A binder for this site on the DUF7448 domain-containing protein had to accommodate two kinds of chemistry at once: aromatic rings presented by loops, which offer surfaces for packing, and acidic side chains, which are costly to bury without a polar partner.

The target sequence was: MTRTIELPDYYEPDWENGRYGSLEELKELLLHKRITEWDKDHLLLEDGTKVAIKMSESDCCAHAGGEFKNVQLDAVITDVKFGEPNKFDNGDGTTCQNTVTIYHNQNPIALAECEANDGNGGYYYSVASLVIGEIHFPVAEA

The starting minibinder, 63 residues forming two helices joined by a loop, was: QTREEIERRMEALKIRYHARRDPIAAEIMANPNNTPARQEYRELRRAFHAEMHPLMAELAAAQ

The predicted pose of the binder on its target:
């Protein structure tokens, strides 16, 4: 898992209209659809659904984000799985890394690698999420 | 005001913060999509930083 996760562009969630969603809701939005376009920041599905990686929570000096990798187009999504969070001390705080893998049958067809840290001194907090519309699916948090 | 007095105030604030934080963190751990709990945590963190940052500045200035 790479540690070179770029900070996203400025993003401020609209929490009046936004919310966090469950893995089951994420599956309802993705299953039985095909990925038609992608870059490191998003997937676009055949029905126009856009899956982005965003920083859902951010205090001051804490940062979170991620990248999509290894995306195969036009395969039907049959499953979505979160990895196991991996937390570690990196000398100036705590960092959490985690992944989400999208499958066609047993074949991975997209990988989201996400990371979040708690800033200097461990006083802060951040969350990296997959975001569809205004629904946030938390992946890594510290 | 001495460094020890400022440090005692900071420690008291941390203890109060953790007592309020821990139940919220447990709710989020049990249900990562609990939007109200995550909003409560966001508000708690903002309140904590608003109190802690001035104390950190006082400590840096104390000799």
């Amino acid at each position: 898992m790479t540690r070179t996760i770029e900070l996203p562009d400025y993003y401020e969630p609209d929490w009046e209209n936004g919310r966090y969603g469950s893995l089951e809701e994420l599956k309802e939005l993705l299953l039985h659809k095909r990925i038609t376009e992608w870059d490191k920041d998003h997937l676009l599905l055949e029905d126009g659904t856009k899956v982005a990686i965003k920083m859902s929570e951010s205090d001051c000096c804490a940062h979170a984000g991620g990248e999509f990798k290894n995306v195969q187009l036009d395969a039907v999504i049959t499953d979505v799985k979160f990895g196991e969070p991996n937390k570690f001390d990196n000398g100036d705080g705590t960092t959490c890394q985690n992944t989400v893998t999208i499958y066609h049958n047993q074949n991975p067809i997209a990988l989201a690698e996400c990371e979040a840290n708690d800033g200097n001194g461990g006083y802060y907090y951040s969350v990296a999420s997959l975001v569809i519309g205004e629904i946030h699916f938390p992946v890594a948090e510290a | 005001q001495t460094r020890e007095e400022i440090e005692r105030r900071m420690e008291a604030l941390k203890i109060r913060y953790h007592a309020r934080r821990d139940p919220i963190a447990a709710e989020i751990m049990a249900n990562p999509n609990n939007t109200p709990a995550r909003q409560e945590y966001r508000e708690l963190r903002r309140a904590f930083h608003a109190e802690m940052h001035p104390l950190m500045a006082e400590l840096a200035a104390a000799q």

All structures and binding effects described here were computed by a predictive model, not measured. Each round introduced replacements into the template, meaning the best design up to that point.

Round 1 combined Ile28Val, Arg45Glu and Phe48Trp. In the binder's second helix, Arg45 formed salt bridges with target Glu57 and Asp59 and lay against Tyr125, while Phe48 rested on target Tyr123. Ile28, in the first helix, grazed target Glu141. The combination was predicted to weaken binding greatly, and no reliable complex emerged. A carboxylate facing two acidic residues was the likeliest cause, although the replacements were not separated.

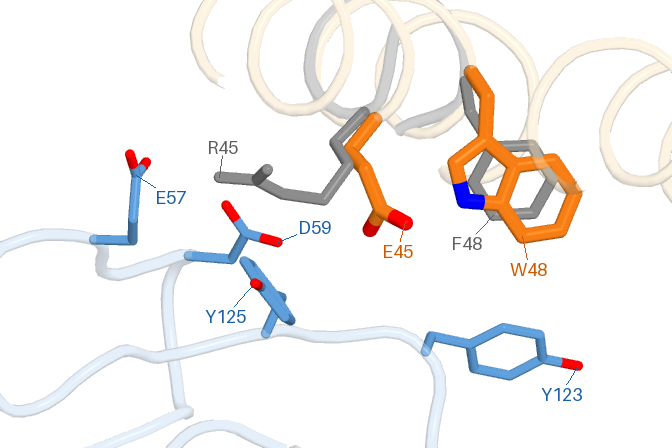
Arg45Glu and Phe48Trp are overlaid on the template's pose near target Glu57, Asp59, Tyr123 and Tyr125, with old side chains gray, new ones orange and target residues blue. Here and below, any dashes link polar atoms that lie close in one sampled model; a bond that most other predictions lack is treated as absent in the text.

Round 2 tested Arg38Met. This second-helix arginine contacted target Tyr20 and Pro138, hydrogen-bonded to Tyr125 and formed a salt bridge with Glu141. Predicted binding weakened sharply, and the binder could not be placed with confidence. Methionine keeps a long, flexible chain, so the missing charged group probably mattered.

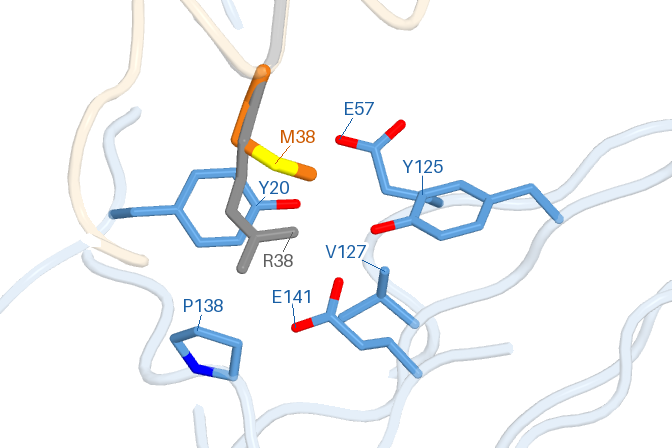
Arg38Met is overlaid on the template's pose among target Tyr20, Tyr125, Pro138 and Glu141.

In round 3, Tyr41Trp replaced a second-helix ring that lay against target Tyr125. It was predicted to weaken binding severely. The tryptophan met target Glu141 instead, and binder Arg38 lost its hydrogen bond to Tyr125. The indole may have been too large to sit where the tyrosine had.

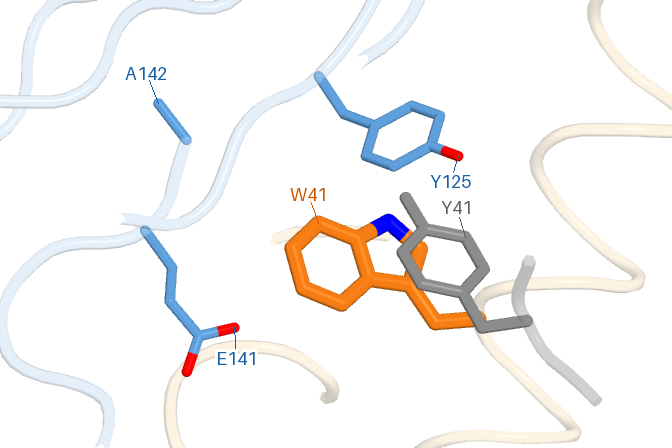
Tyr41Trp is shown with target Tyr125, Glu141 and Ala142.

Round 4 introduced Thr35Asn at the start of the second helix, where threonine touched target Arg19 and hydrogen-bonded to the backbone of Tyr20. The replacement was predicted to strengthen binding and entered the template. Asparagine kept both interactions and also packed against Tyr20. Elsewhere, binder Arg42 gained packing with target Glu57, while Arg38 left target Pro138. A compact side chain without threonine's branch next to the backbone may have fitted this target loop better.

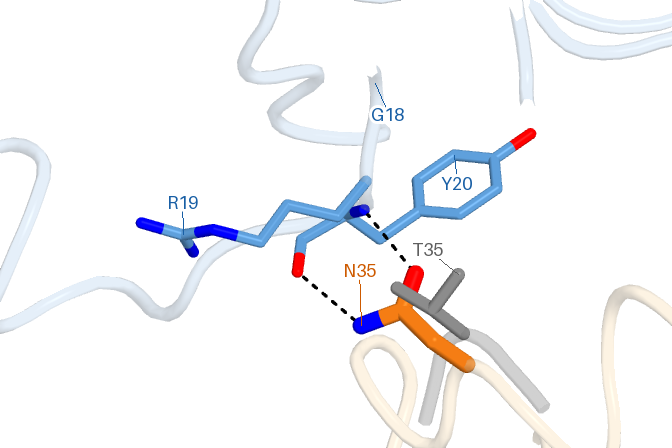
Thr35Asn is shown with target Gly18, Arg19 and Tyr20.

Round 5 made Glu40Gln at a second-helix position lacking any persistent target contact. Predicted binding was essentially unchanged, and the template was kept. Glutamine also made no lasting contact, suggesting that this charge mattered little.

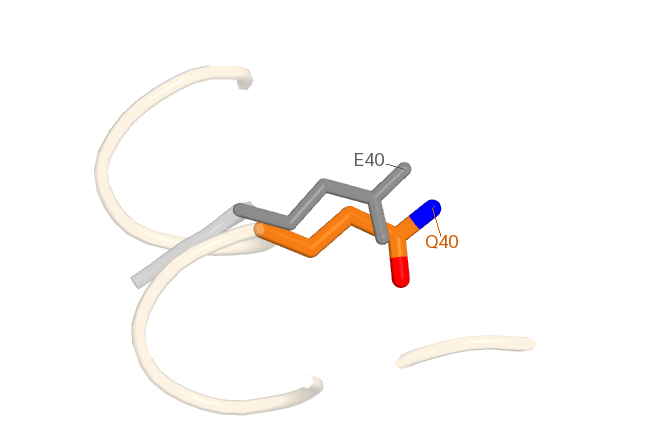
Glu40Gln is shown with no target residue near enough to draw.

In round 6, Arg21Met altered a first-helix residue that only brushed target Gly122. The model predicted no appreciable effect on binding, and the replacement was not adopted. Methionine stayed clear of the target, and binder Arg45 lost its packing against target Asp59 at no evident cost.

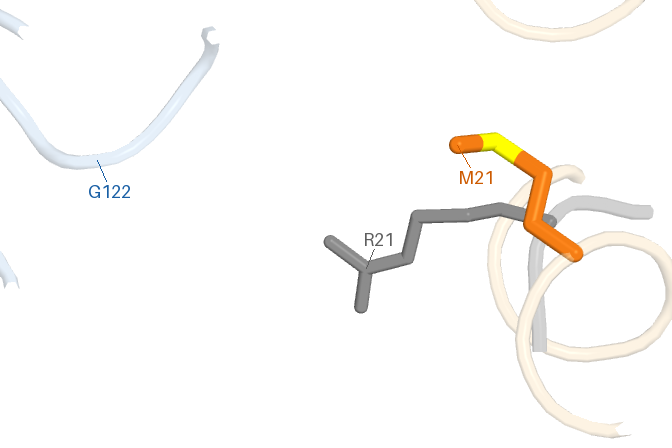
Arg21Met is shown beside target Gly122.

Round 7 combined Gln1Pro, Arg9Gln and Asn35Gln. Of the original residues, only Asn35 engaged the target, at Arg19 and Tyr20. Together the replacements were predicted to weaken binding greatly. Gln35 nevertheless kept the packing and the backbone hydrogen bond, and the other two positions remained outside the interface, so the contacts did not explain the loss.

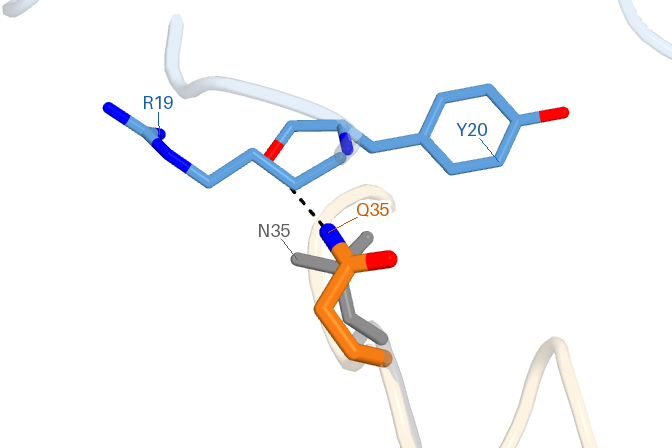
Asn35Gln is shown with target Arg19 and Tyr20.

Round 8 brought together Arg21Lys, Asn33Gln and Arg45His. Arg21 skimmed target Gly122, Asn33 in the binder's loop lay along target Tyr20, Gly21 and Ser22, and Arg45 bridged target Glu57 and Asp59. Computed binding was much weaker. His45 contacted target Tyr124 and Tyr125 but formed neither salt bridge, Gln33 lost Tyr20, and Lys21 had no stable partner. Hydrogen bonds from binder Arg38, His49 and His53 to the target's three consecutive tyrosines also disappeared. A shorter, mostly neutral histidine plausibly could not stand in for arginine, though the other replacements may have contributed.

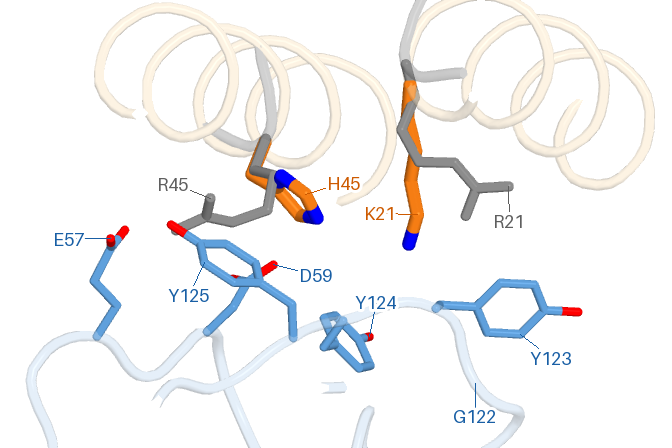
Arg45His and Arg21Lys are shown with target Glu57, Asp59 and Gly122 through Tyr125.

Round 9 combined Ala25Leu, Glu40Gln and Tyr41His. Neither Ala25, in the first helix, nor Glu40 consistently reached the target, whereas Tyr41 leaned on target Tyr125. The set was predicted to strengthen binding, and all three were carried forward. Leu25 and His41 both packed against Tyr125, and binder Met29 now reached target Glu141, although Arg38 lost its hydrogen bond to Tyr125. Added nonpolar contact around that ring was a plausible explanation. Glu40Gln had been neutral alone, but the contributions of the other two could not be separated.

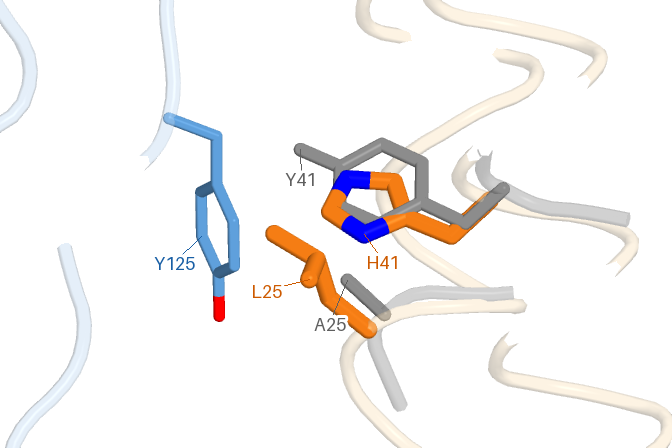
Tyr41His and Ala25Leu are shown with target Tyr125.

Round 10 tested Arg38Tyr, at which point the arginine contacted target Tyr20 and paired with Glu141. A large weakening of binding was predicted. Tyrosine packed against target Tyr20 and Pro138, but the salt bridge was gone and the binder shifted, separating its Met29, Asn33 and Asn35 from target Glu141, Gly21 and Arg19, respectively. As with methionine, an uncharged side chain apparently could not replace the ion pair.

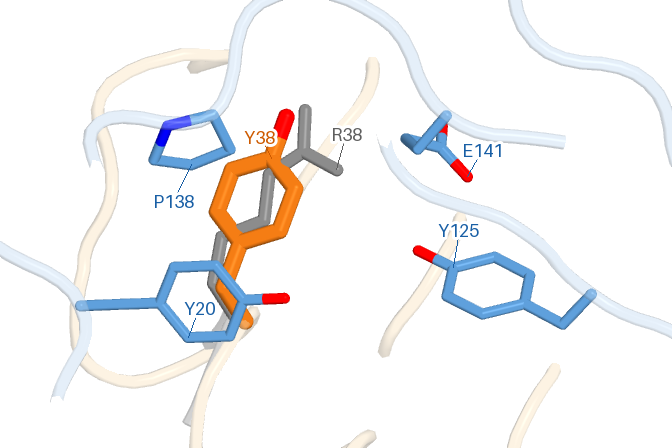
Arg38Tyr is shown near target Tyr20, Tyr125, Pro138 and Glu141, with the template overlaid on the new pose.

In round 11, Met29Tyr changed the first-helix residue resting against target Glu141. Predicted binding stayed about level, and methionine was retained. Tyrosine made no sustained contact, which implied that this packing contributed little.

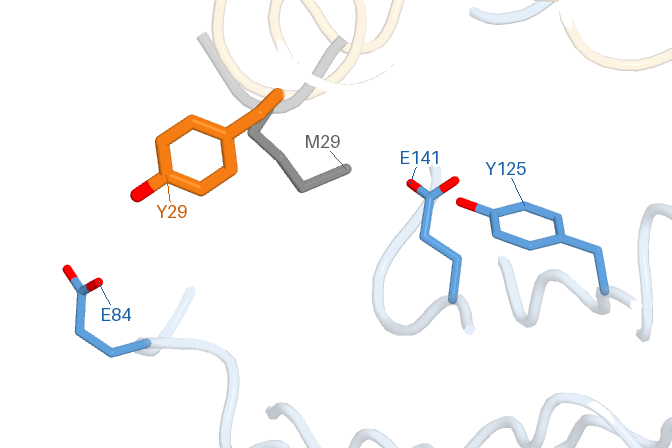
Met29Tyr is shown with target Glu84, Tyr125 and Glu141.

Round 12 made Ile28Leu at the neighboring position, which had only marginal contact with target Glu141. This was predicted to leave binding much as it was, and the template stood. Leucine did not engage the target, and binder Met29 lost Glu141, again suggesting a dispensable contact.

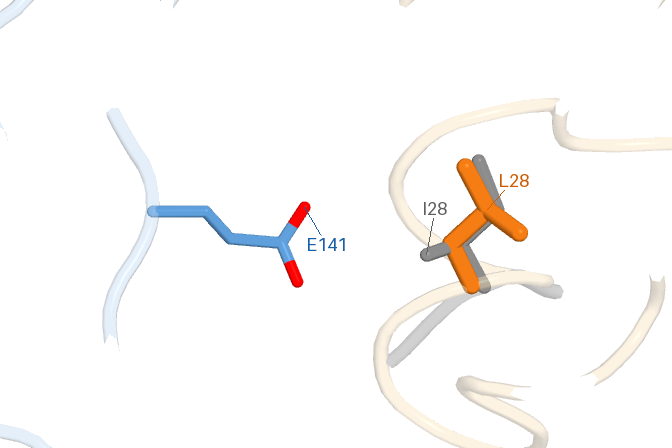
Ile28Leu is shown beside target Glu141.

Round 13 introduced Asn35Phe, replacing the amide that packed against target Arg19 and Tyr20 and bonded to the latter's backbone. It was predicted to weaken binding. Phenylalanine gave up these interactions and met target Trp15 instead, perhaps because the ring was too bulky for the original site.

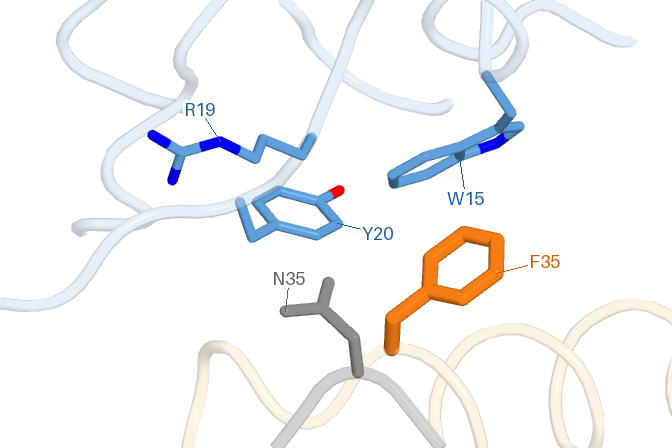
Asn35Phe is shown with target Trp15, Arg19 and Tyr20.

Round 14 tested Asn35Ala at the same contact with target Arg19 and Tyr20. Predicted binding was about the same, and asparagine stayed in the template. Alanine made no persistent contact, so the hydrogen bond appeared unnecessary, and size and shape better accounted for the preferences at this position.

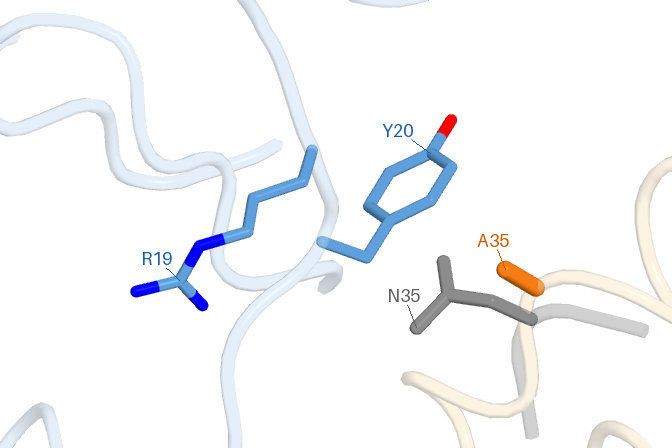
Asn35Ala is shown with target Arg19 and Tyr20.

Round 15 combined Met10Ala, Leu25Phe and Asn35Tyr. Met10, in the first helix, grazed target Tyr123, Leu25 lay against target Tyr125, and Asn35 met target Arg19 and Tyr20. The model predicted far weaker binding. Ala10 was out of contact, Phe25 touched Tyr125 and Glu141, and Tyr35 kept both interactions with Tyr20 but lost Arg19. Binder Arg38 regained its bond to Tyr125 and Pro54 reached target Ile5, while Arg42 lost packing with target Glu57. Excess bulk at position 35 would agree with earlier rounds, but no single replacement could be blamed.

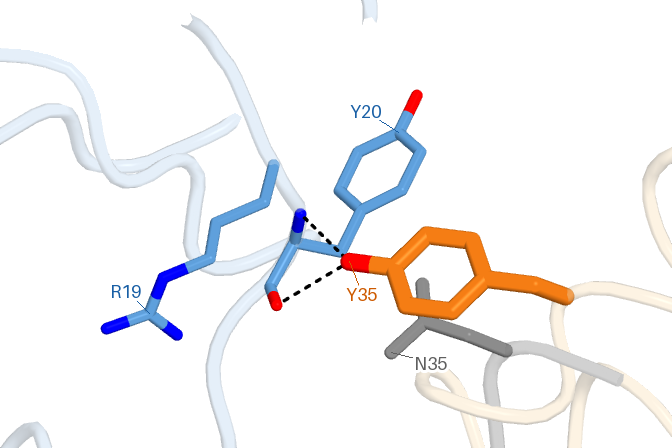
Asn35Tyr is shown with target Arg19 and Tyr20.

In round 16, Phe48Met replaced the second-helix ring adjoining target Tyr123. Little change in binding was predicted, and the replacement was not carried forward. Methionine preserved the contact, binder Met52 joined it on Tyr123, and binder Lys14 gained a hydrogen bond to the backbone of target Gly121. Nonpolar packing seemed sufficient here without an aromatic ring.

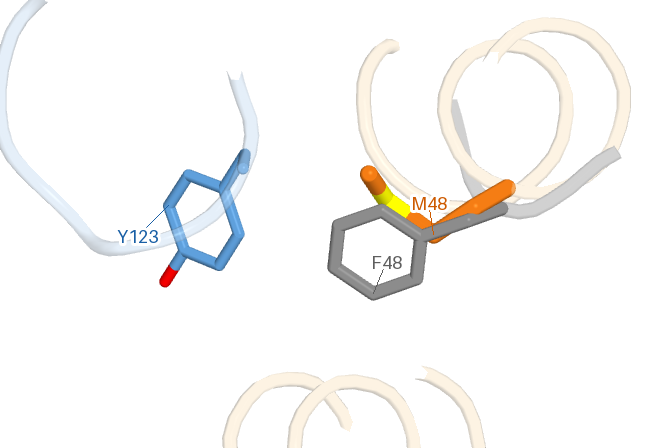
Phe48Met is shown beside target Tyr123.

Round 17 combined Pro32Tyr, Arg38Leu and Met56Ala. Pro32, in the binder's loop, lightly touched target Tyr20 and Pro138, Arg38 engaged target Tyr20 and Glu141, and Met56, in the second helix, rested on target Tyr123. The set was predicted to weaken binding greatly and gave no dependable binding geometry. Removal of the Arg38 charge could have sufficed, given rounds 2 and 10, although an altered loop or lost methionine packing may have added to it.

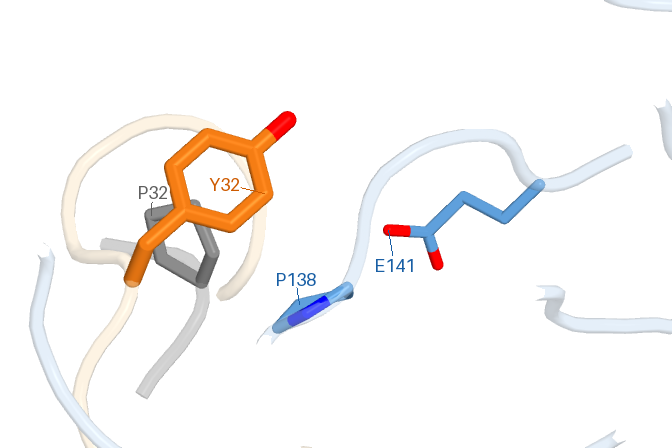
Pro32Tyr is overlaid on the template's pose near target Pro138 and Glu141.

The best design was the template from round 9, carrying Ala25Leu, Thr35Asn, Glu40Gln and Tyr41His, and it was predicted to bind far more strongly than the starting design, with a confidently modelled interface. Its sequence was: QTREEIERRMEALKIRYHARRDPILAEIMANPNNNPARQQHRELRRAFHAEMHPLMAELAAAQ

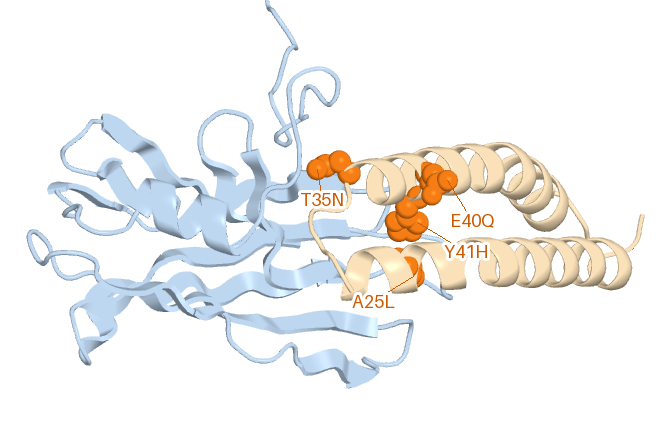
The final complex is shown with the target pale blue, the binder pale orange and the side chains that differ from the start as orange spheres.

Overall, the predictions favored arginines opposite the target's acidic residues, with binder Arg38 facing Glu141 and binder Arg45 facing Glu57 and Asp59. The evidence was direct for Arg38, whereas Arg45 was replaced only in combinations. Binder Arg42, at target Trp15 and Glu57, and binder Lys14, His49 and His53, around target Tyr123 and Tyr124, also formed part of the modelled interface but were never varied.

Around the target's aromatic loops, the predictions favored side chains of moderate size: leucine at binder position 25 together with histidine at 41 against Tyr125, phenylalanine or methionine at 48 against Tyr123, and a compact asparagine or alanine at 35 beside Tyr20. Binder positions 21, 28, 29 and 40 tolerated the single replacements tried. The changes to avoid, by these predictions, were removing or reversing the charge at 38 or 45, placing tryptophan at 41, and adding bulk at 35.